The target is a mycothiol-dependent enzyme of the maleylpyruvate isomerase family, from an unclassified Cryobacterium: MDFLTELHSLTGHFEADIRSTDLSKSTAALRWSGLDLVAHLGEVHRWAAEVVRTGHRAGRENVPQLDGDPTEWYSRSRGELLDLLDRTDPAKPVWTHQRSQRTARYWHRRQTHETLVHLWDLRSVTDASAAAPAEASPALWVDTVDELFEVFATKRAEQEGVSLPAPLRIIATDHRRTWTIHPDFSCEPVAVGRRGAAVTGTAGDLALFAWGRLAPASDRLRVDGDASVVDVFRRARIRP

The starting binder, and first lead, is a nanobody: EVQLVESGGGLVQAGGSLRLSCVASGISLLNRRQAWYRQPPGNERDWVATIIQELAYYADSVKGRFTVSRDNAKNTLYLQMNSLEPEDTATYYCWDFSRRIWGQGTLVTVSS

Folding the sequences together gives this model.
């Protein structure tokens, strides 16, 4: 999957959508203002660029913050990130959240999924029932779920002292992927066992669910088995 | 150990003023971004104001009446609320974006 090409596309759509969004209104899931969302994503882009440029972990307070017009500032943030990533060897050693992937290529993937989920957040300002952005293929949405469990979930679950009461299966209808999430939030990318609960939906809706954007009660999801497992999963502080 | 504690709320007549404080402990507010949100009775939490470095941004409903500021030496975020209206009645929360934490809230009631 060419994450850098996806990042160019998704940041372009985010930028365009800013112009048609009332930034004083709140995102549906995070309940942040659109302004706070734009400030956040632009900050994250600049922070990622600083980490890739220096190779070292950076503080968010050390990157330029929103100043003046939000659209123009985001456009500059996007441009700085994309220009840097386009010119940087993907194999360059850099700090990342993932010890097994300590190269610039990691940031292509990380920034792609950061942008994709926040593209939904931005659209949710206008429509709380917004569909998963169709700009992303089912395969890209599958990787959005994969990233959560590969990079963040187990470490955060350990830090927070949380576990599932039983396994959770996540079953895509528009892709062959199934995930089995164990009580410690470790993940197998196949169906294992039948205990606990299952959540079925499109890859996009499953990614929104996994990232805490789409509620289990939504008619876009089918929940089978022990619903308390799904409730614990939803409330777990496993997301960056 | 990380805590945000709001204070300064109360009952006030329409047209009156209040100053809310949010004292941080266990975290420095010298990071770049904090906000005030409010939750009117029976409603969802709404954005009020965000401070980024020395710049402030406001919801349209409060522009010209509210001022957000930060005292770095006291590790305190402020919201000066002037020309209060009954529609400003809400529980006011401070929010820190870096730690994604809320304060406990302080109630403001504006009587007509």
């Amino acid at each position: 999957m060419d994450f850098l090409t996806e990042l160019h596309s998704l940041t372009g759509h985010f930028e365009a959508d800013i112009r048609s969004t009332d930034l004083s209104k709140s995102t549906a899931a995070l309940r942040w203002s659109g302004l706070d969302l734009v400030a956040h994503l632009g900050e994250v882009h600049r922070w990622a660029a600083e980490v890739v440029r220096t190779g070292h972990r950076a503080g968010r307070e050390n990157v330029p913050q929103l100043d003046g017009d939000p659209t123009e500032w985001y456009s500059r943030s996007r441009g700085e990130l994309l220009d840097l990533l386009d010119r940087t060897d993907p194999a360059k050693p850099v700090w990342t959240h993932q010890r097994s992937q300590r190269t610039a290529r990691y940031w292509h993937r990380r920034q792609t999924h950061e942008t994709l989920v926040h593209l939904w957040d931005l659209r949710s300002v206008t429509d709380a029932s917004a569909a998963a952005p169709a700009e992303a293929s089912p395969a890209l949405w599958v990787d959005t779920v994969d990233e959560l469990f590969e990079v963040f979930a187990t470490k955060r679950a350990e830090q927070e002292g949380v576990s599932l009461p039983a396994p959770l299966r996540i079953i895509a209808t528009d892709h062959r992927r199934t995930w089995t999430i164990h009580p410690d939030f470790s993940c197998e990318p196949v169906a294992v066992g039948r205990r606990g609960a299952a959540v079925t939906g499109t890859a996009g809706d499953l990614a929104l669910f996994a990232w805490g954007r789409l509620a289990p009660a939504s008619d876009r999801l089918r929940v089978d088995g022990d619903a308390s497992v799904v409730d614990v999963f939803r409330r777990a502080r496993i997301r960056p | 150990e990380v805590q945000l504690v709001e204070s300064g709320g109360g009952l006030v007549q329409a047209g009156g003023s209040l100053r809310l404080s949010c004292v941080a402990s266990g975290i420095s507010l010298l990071n770049r971004r904090q906000a005030w949100y409010r939750q009117p009775p029976g409603n969802e939490r709404d954005w009020v104001a965000t401070i980024i470095q020395e710049l402030a941004y406001y919801a349209d409903s409060v522009k010209g009446r509210f001022t957000v500021s930060r005292d770095n030496a006291k590790n305190t975020l402020y919201l000066q609320m002037n020309s209060l209206e009954p529609e400003d009645t809400a529980t006011y929360y401070c929010w820190d974006f870096s730690r994604r934490i809320w304060g406990q809230g302080t109630l403001v009631t504006v009587s007509s």

The target's site includes the helical residues Leu35, Asp36, Ala39 and Glu43, with loops bearing Arg31, Trp32 and Gln65 to Asp67. Numbering is sequential along each chain and follows no antibody scheme. All structures and outcomes here come from computation, not measurement.

## Design 1: T50L, I52F

In the binder's CDR2, Thr50 hydrogen-bonds to target Asp36, and Ile52 rests against target Gln65 and Leu66. Is complex formation predicted to be favoured or disfavoured by T50L with I52F?

Strongly disfavoured, and no reliable pose emerges. Leucine's side chain cannot hydrogen-bond and phenylalanine may crowd the loop, so either could be responsible.

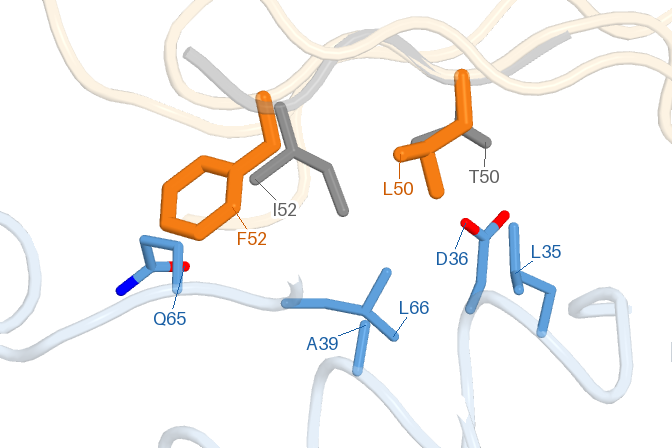
T50L and I52F laid onto the earlier pose, with old side chains gray, new ones orange, and target Leu35, Asp36, Gln65 and Leu66 blue. Only one of the repeated predictions is pictured each time, with dashes for its possible hydrogen bonds; the discussion ignores those that don't recur across predictions.

## Design 2: T50R, L55H, W95H

Binder Thr50, Leu55 and Trp95 touch target Asp36, Asp67 and Trp32, respectively. Would T50R, L55H and W95H be expected to raise or lower binding relative to the current lead?

Lower it sharply, most likely. The binder cannot be placed with confidence. Arginine may be too long for threonine's space, and histidine offers target Trp32 less surface than tryptophan does.

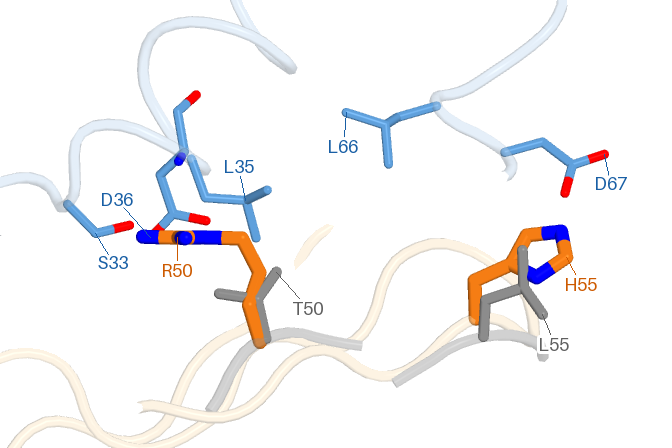
T50R and L55H on the earlier pose, near target Asp36, Leu66 and Asp67.

## Design 3: F97Y, R100K

In CDR3, Phe97 lies against target Asp36, while Arg100 contacts target Trp32 and hydrogen-bonds to the backbone of target Pro240. Is the F97Y, R100K design a stronger predicted binder than the current lead?

No, far weaker, with no dependable pose. Both swaps look conservative, but the added hydroxyl may fit poorly, or lysine may fail to reproduce arginine's contacts.

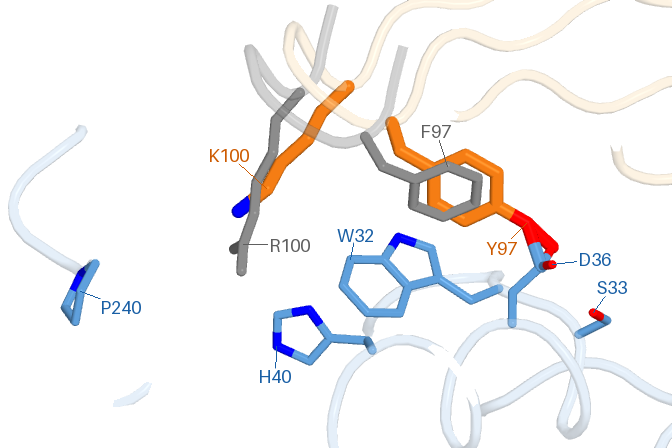
F97Y and R100K with target Trp32, Asp36, His40 and Pro240.

## Design 4: T50N, Q53N, F97G

Binder Thr50 and Phe97 both meet target Asp36, and binder Gln53 leans on target Gln65. Do T50N, Q53N and F97G make the modelled binder less effective?

No, it is about equally effective, and the swaps are not kept. Asn50 retains the hydrogen bond and touches target Leu35, Asn53 only grazes the loop, and Gly97 makes no lasting contact. Among other shifts, binder Arg33 gains a salt bridge to target Asp36, so gains may offset losses.

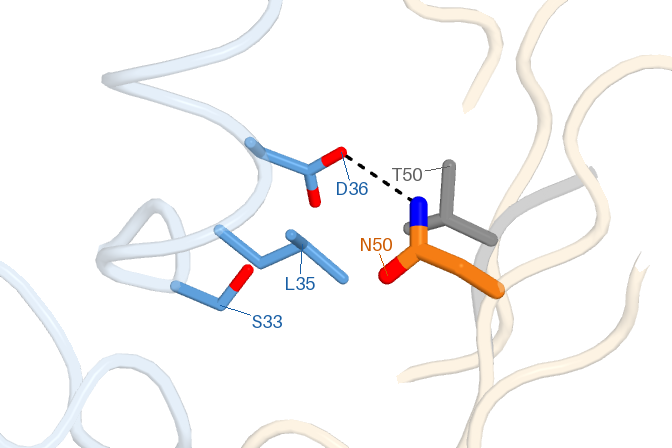
T50N with target Ser33, Leu35 and Asp36.

## Design 5: Q53N, S98L, R99D

Binder Gln53 contacts target Gln65, whereas Ser98 and Arg99 in CDR3 have no steady partner. Where does the Q53N, S98L, R99D design stand in predicted binding?

Ahead, and it becomes the current lead. Asn53 still meets target Gln65, Leu98 reaches target Arg60 and Glu61, and Asp99 stays unengaged. Binder Arg33 trades its hydrogen bond to the backbone of target Asp36 for a salt bridge, while binder Asp60 nears the like-charged target Asp22. Leucine's new packing plausibly helps, but no swap is tested alone.

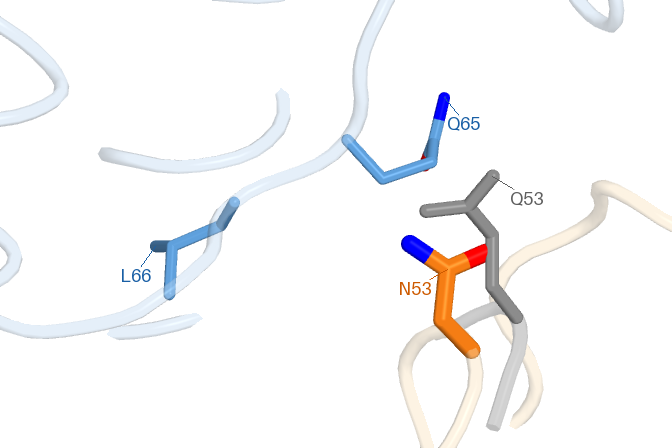
Q53N with target Gln65 and Leu66.

## Design 6: N31T

Asn31 in CDR1 only brushes target Glu61 and Gln65. In the model, does N31T tighten or loosen the complex?

It loosens the complex. Thr31 keeps just a faint touch on target Glu61, a change too small to explain the loss clearly.

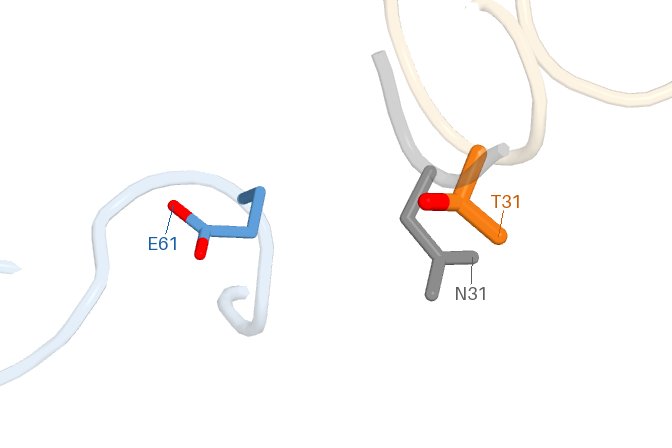
N31T with target Glu61.

## Design 7: I52L, L55H, Y58F

Binder Ile52 sits against target Gln65 and Leu66, Leu55 meets target Asp67, and Tyr58 skims target Ser24. Do I52L, L55H and Y58F favour or disfavour the computed complex?

They disfavour it heavily. Leu52 keeps target Leu66 but loses Gln65, His55 scarcely reaches target Asp67, and Phe58 still skims target Ser24. Poorer packing along the target's Gln65 to Asp67 stretch is a likely cause.

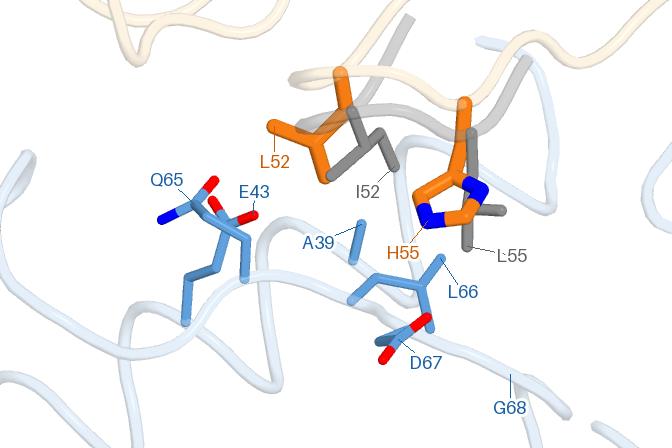
I52L and L55H with target Gln65, Leu66 and Asp67.

## Design 8: R33W

Arg33 in CDR1 forms salt bridges with target Asp36 and Glu43 and lies across target Ala39. Should R33W be expected to raise or lower binding?

Lower it greatly, and the pose becomes uncertain. Tryptophan has no positive charge for the two carboxylates, which probably removes an anchor.

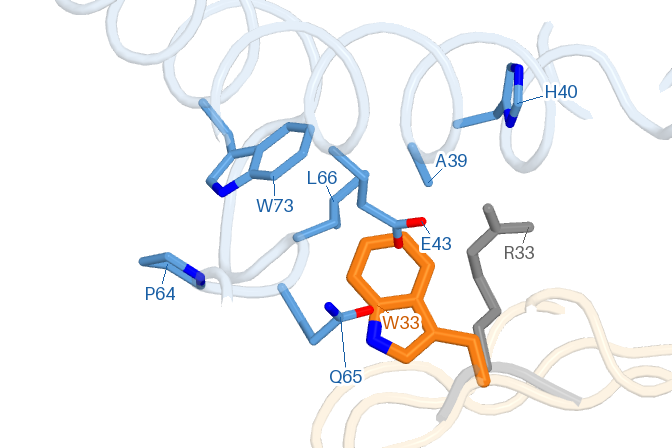
R33W on the earlier pose, near target Ala39, His40 and Glu43.

## Design 9: Y58S

Binder Tyr58 makes only glancing contact with target Ser24. Is the Y58S design predicted to bind more strongly than the current lead?

No, about equivalently, so the lead keeps tyrosine. Ser58 has no steady target contact, suggesting that the ring contributes little.

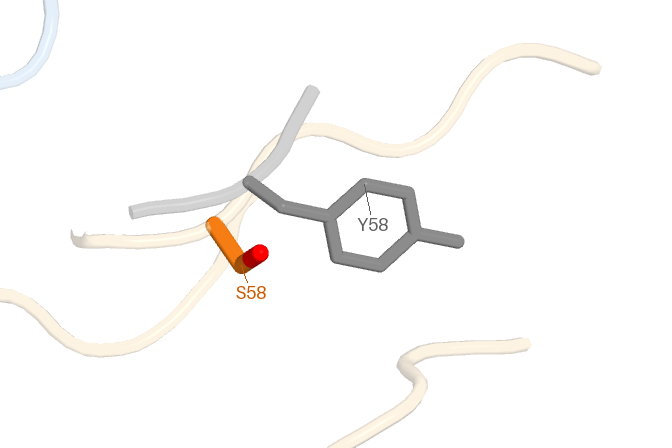
Y58S, with no target residue close enough to draw.

## Design 10: R33K, I52F, Y57W

Binder Arg33 bridges target Asp36 and Glu43, Ile52 contacts target Gln65 and Leu66, and Tyr57 rests on target Leu35. Do R33K, I52F and Y57W render the binder less effective in the model?

Yes, much less effective, and no trustworthy pose remains. A shorter cation and two larger side chains could each disturb the fit.

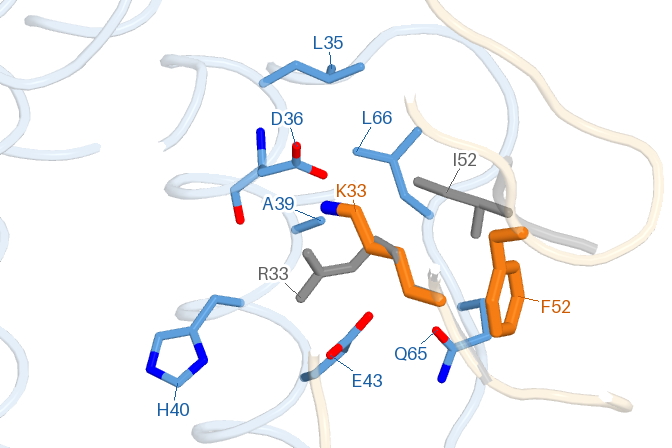
R33K and I52F on the earlier pose, near target Asp36, Glu43, Gln65 and Leu66.

## Design 11: N31F, R33S, I52W

Binder Asn31 grazes target Glu61 and Gln65, Arg33 pairs with target Asp36 and Glu43, and Ile52 meets target Gln65 and Leu66. Where do N31F, R33S and I52W leave predicted binding?

Far behind the current lead, with the binder's position unresolved. Serine cannot form the salt bridges, and the new rings may add crowding.

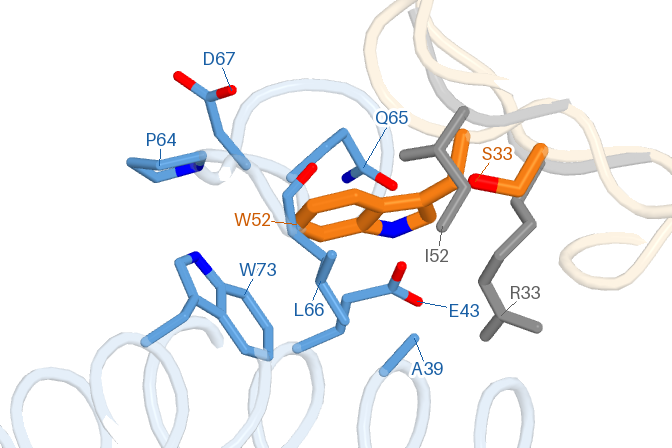
R33S and I52W on the earlier pose, near target Ala39, Glu43, Gln65 and Leu66.

## Design 12: R33K

Binder Arg33 spans target Asp36, Ala39 and Glu43. Does R33K alone tighten or loosen the modelled complex?

It loosens it severely, leaving no reliable pose. Positive charge alone seems insufficient: arginine's longer reach and broad guanidinium group probably engage both acids in a way lysine cannot.

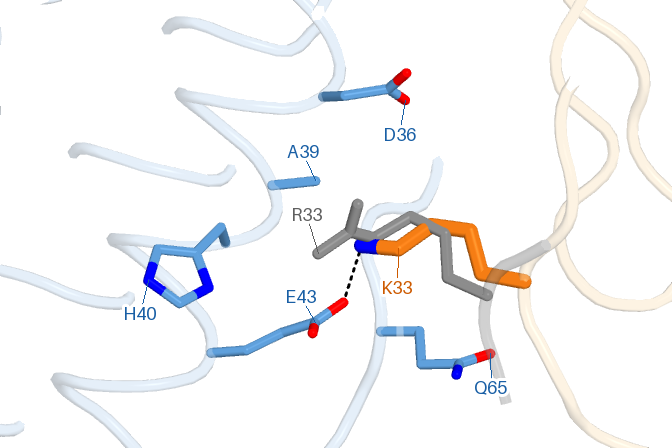
R33K with target Asp36, Ala39, His40 and Glu43.

## Design 13: R33I, N53A, Y57K

Binder Arg33 holds target Asp36 and Glu43, Asn53 touches target Gln65, and Tyr57 covers target Leu35. Is predicted complex formation favoured or disfavoured by R33I, N53A and Y57K?

Strongly disfavoured, and the model settles on no clear placement. Losing arginine may be enough, although a charge beside the target's hydrophobic Leu35 could also hurt.

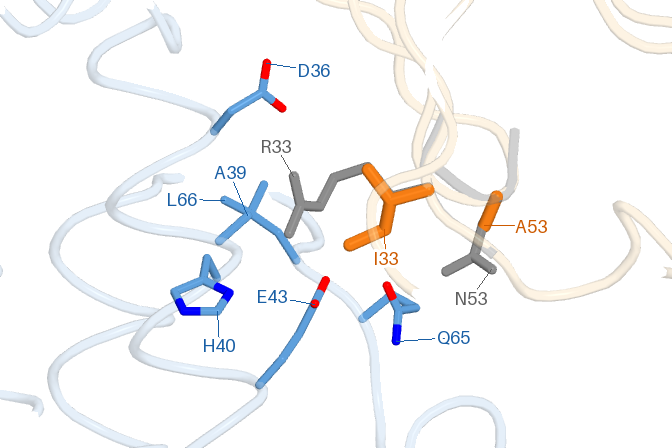
R33I and N53A on the earlier pose, near target Asp36, Glu43 and Gln65.

## Design 14: E54S, Y57L

In CDR2, Glu54 has no steady partner, and Tyr57 lies on target Leu35. Would E54S with Y57L be expected to raise or lower binding?

Raise it greatly, and this becomes the current lead. Leu57 fits against target Ser24 and Leu35, while Ser54 brushes target Asp67. Elsewhere in the binder, Ile52 gains contact with target Leu35, Asn53 hydrogen-bonds to the backbone of target Leu66, and Asp60 forms a salt bridge with target Lys25. A smaller side chain at 57 may let CDR2 settle closer, and removing an acid near target Asp67 may ease repulsion; their shares are unknown.

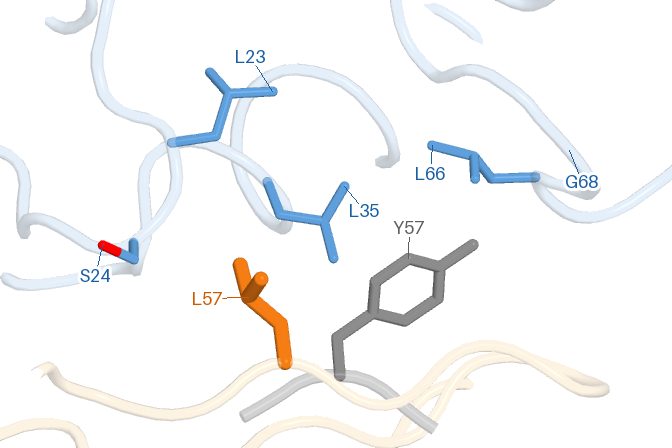
Y57L with target Ser24, Leu35 and Leu66.

## Design 15: I52V

Binder Ile52 now touches target Leu35 and Leu66. Is the I52V design a stronger predicted binder than the current lead?

Yes, stronger, and the swap is kept. Val52 retains only the contact with target Leu66, so added packing does not explain the gain. One carbon fewer may relieve crowding.

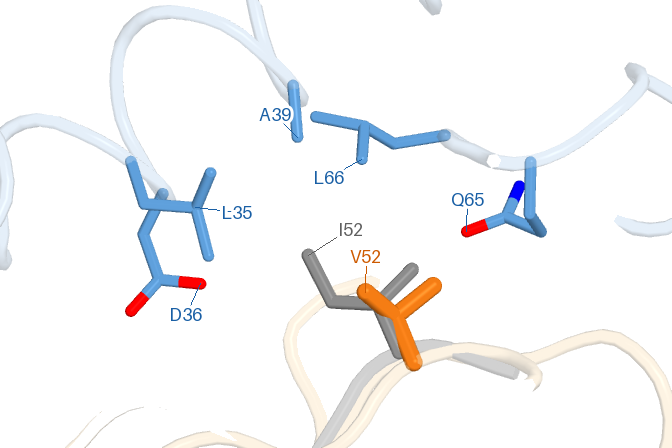
I52V with target Leu35, Gln65 and Leu66.

## What this target wants

The best design overall carries I52V, Q53N, E54S, Y57L, S98L and R99D: EVQLVESGGGLVQAGGSLRLSCVASGISLLNRRQAWYRQPPGNERDWVATIVNSLALYADSVKGRFTVSRDNAKNTLYLQMNSLEPEDTATYYCWDFLDRIWGQGTLVTVSS

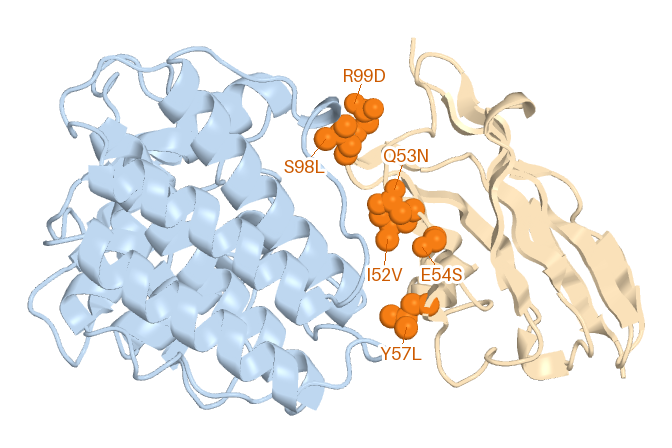
The final complex, with the target pale blue, the binder pale orange and side chains that differ from the start as orange spheres.

The predictions favour arginine at binder position 33, bridging target Asp36 and Glu43. Every design replacing it falls far behind, even with lysine as the only swap. Position 50 appears to need a small hydrogen-bonding partner for target Asp36: threonine serves, and asparagine is tolerated in combination.

Further along CDR2, they favour compact side chains: Val52 and Leu55 against target Leu66, Asn53 bonded to its backbone, neutral Ser54, and Leu57 on target Ser24 and Leu35. Position 58 can do without its ring. In CDR3, the best design places Phe97 and Arg100 on target Trp32 and Leu98 on target Arg60 and Glu61. Framework residues Glu44 and Asp46 pair with target Arg31, and framework Trp47 rests on target Ser24 and Ser33, though no swap tests them.

The predictions argue against replacing binder Arg33 and against N31T. With less certainty, because these swaps occur only in combinations, they also discourage aromatic rings at binder position 52, leucine or arginine at 50, histidine at 55, and pairing F97Y with R100K.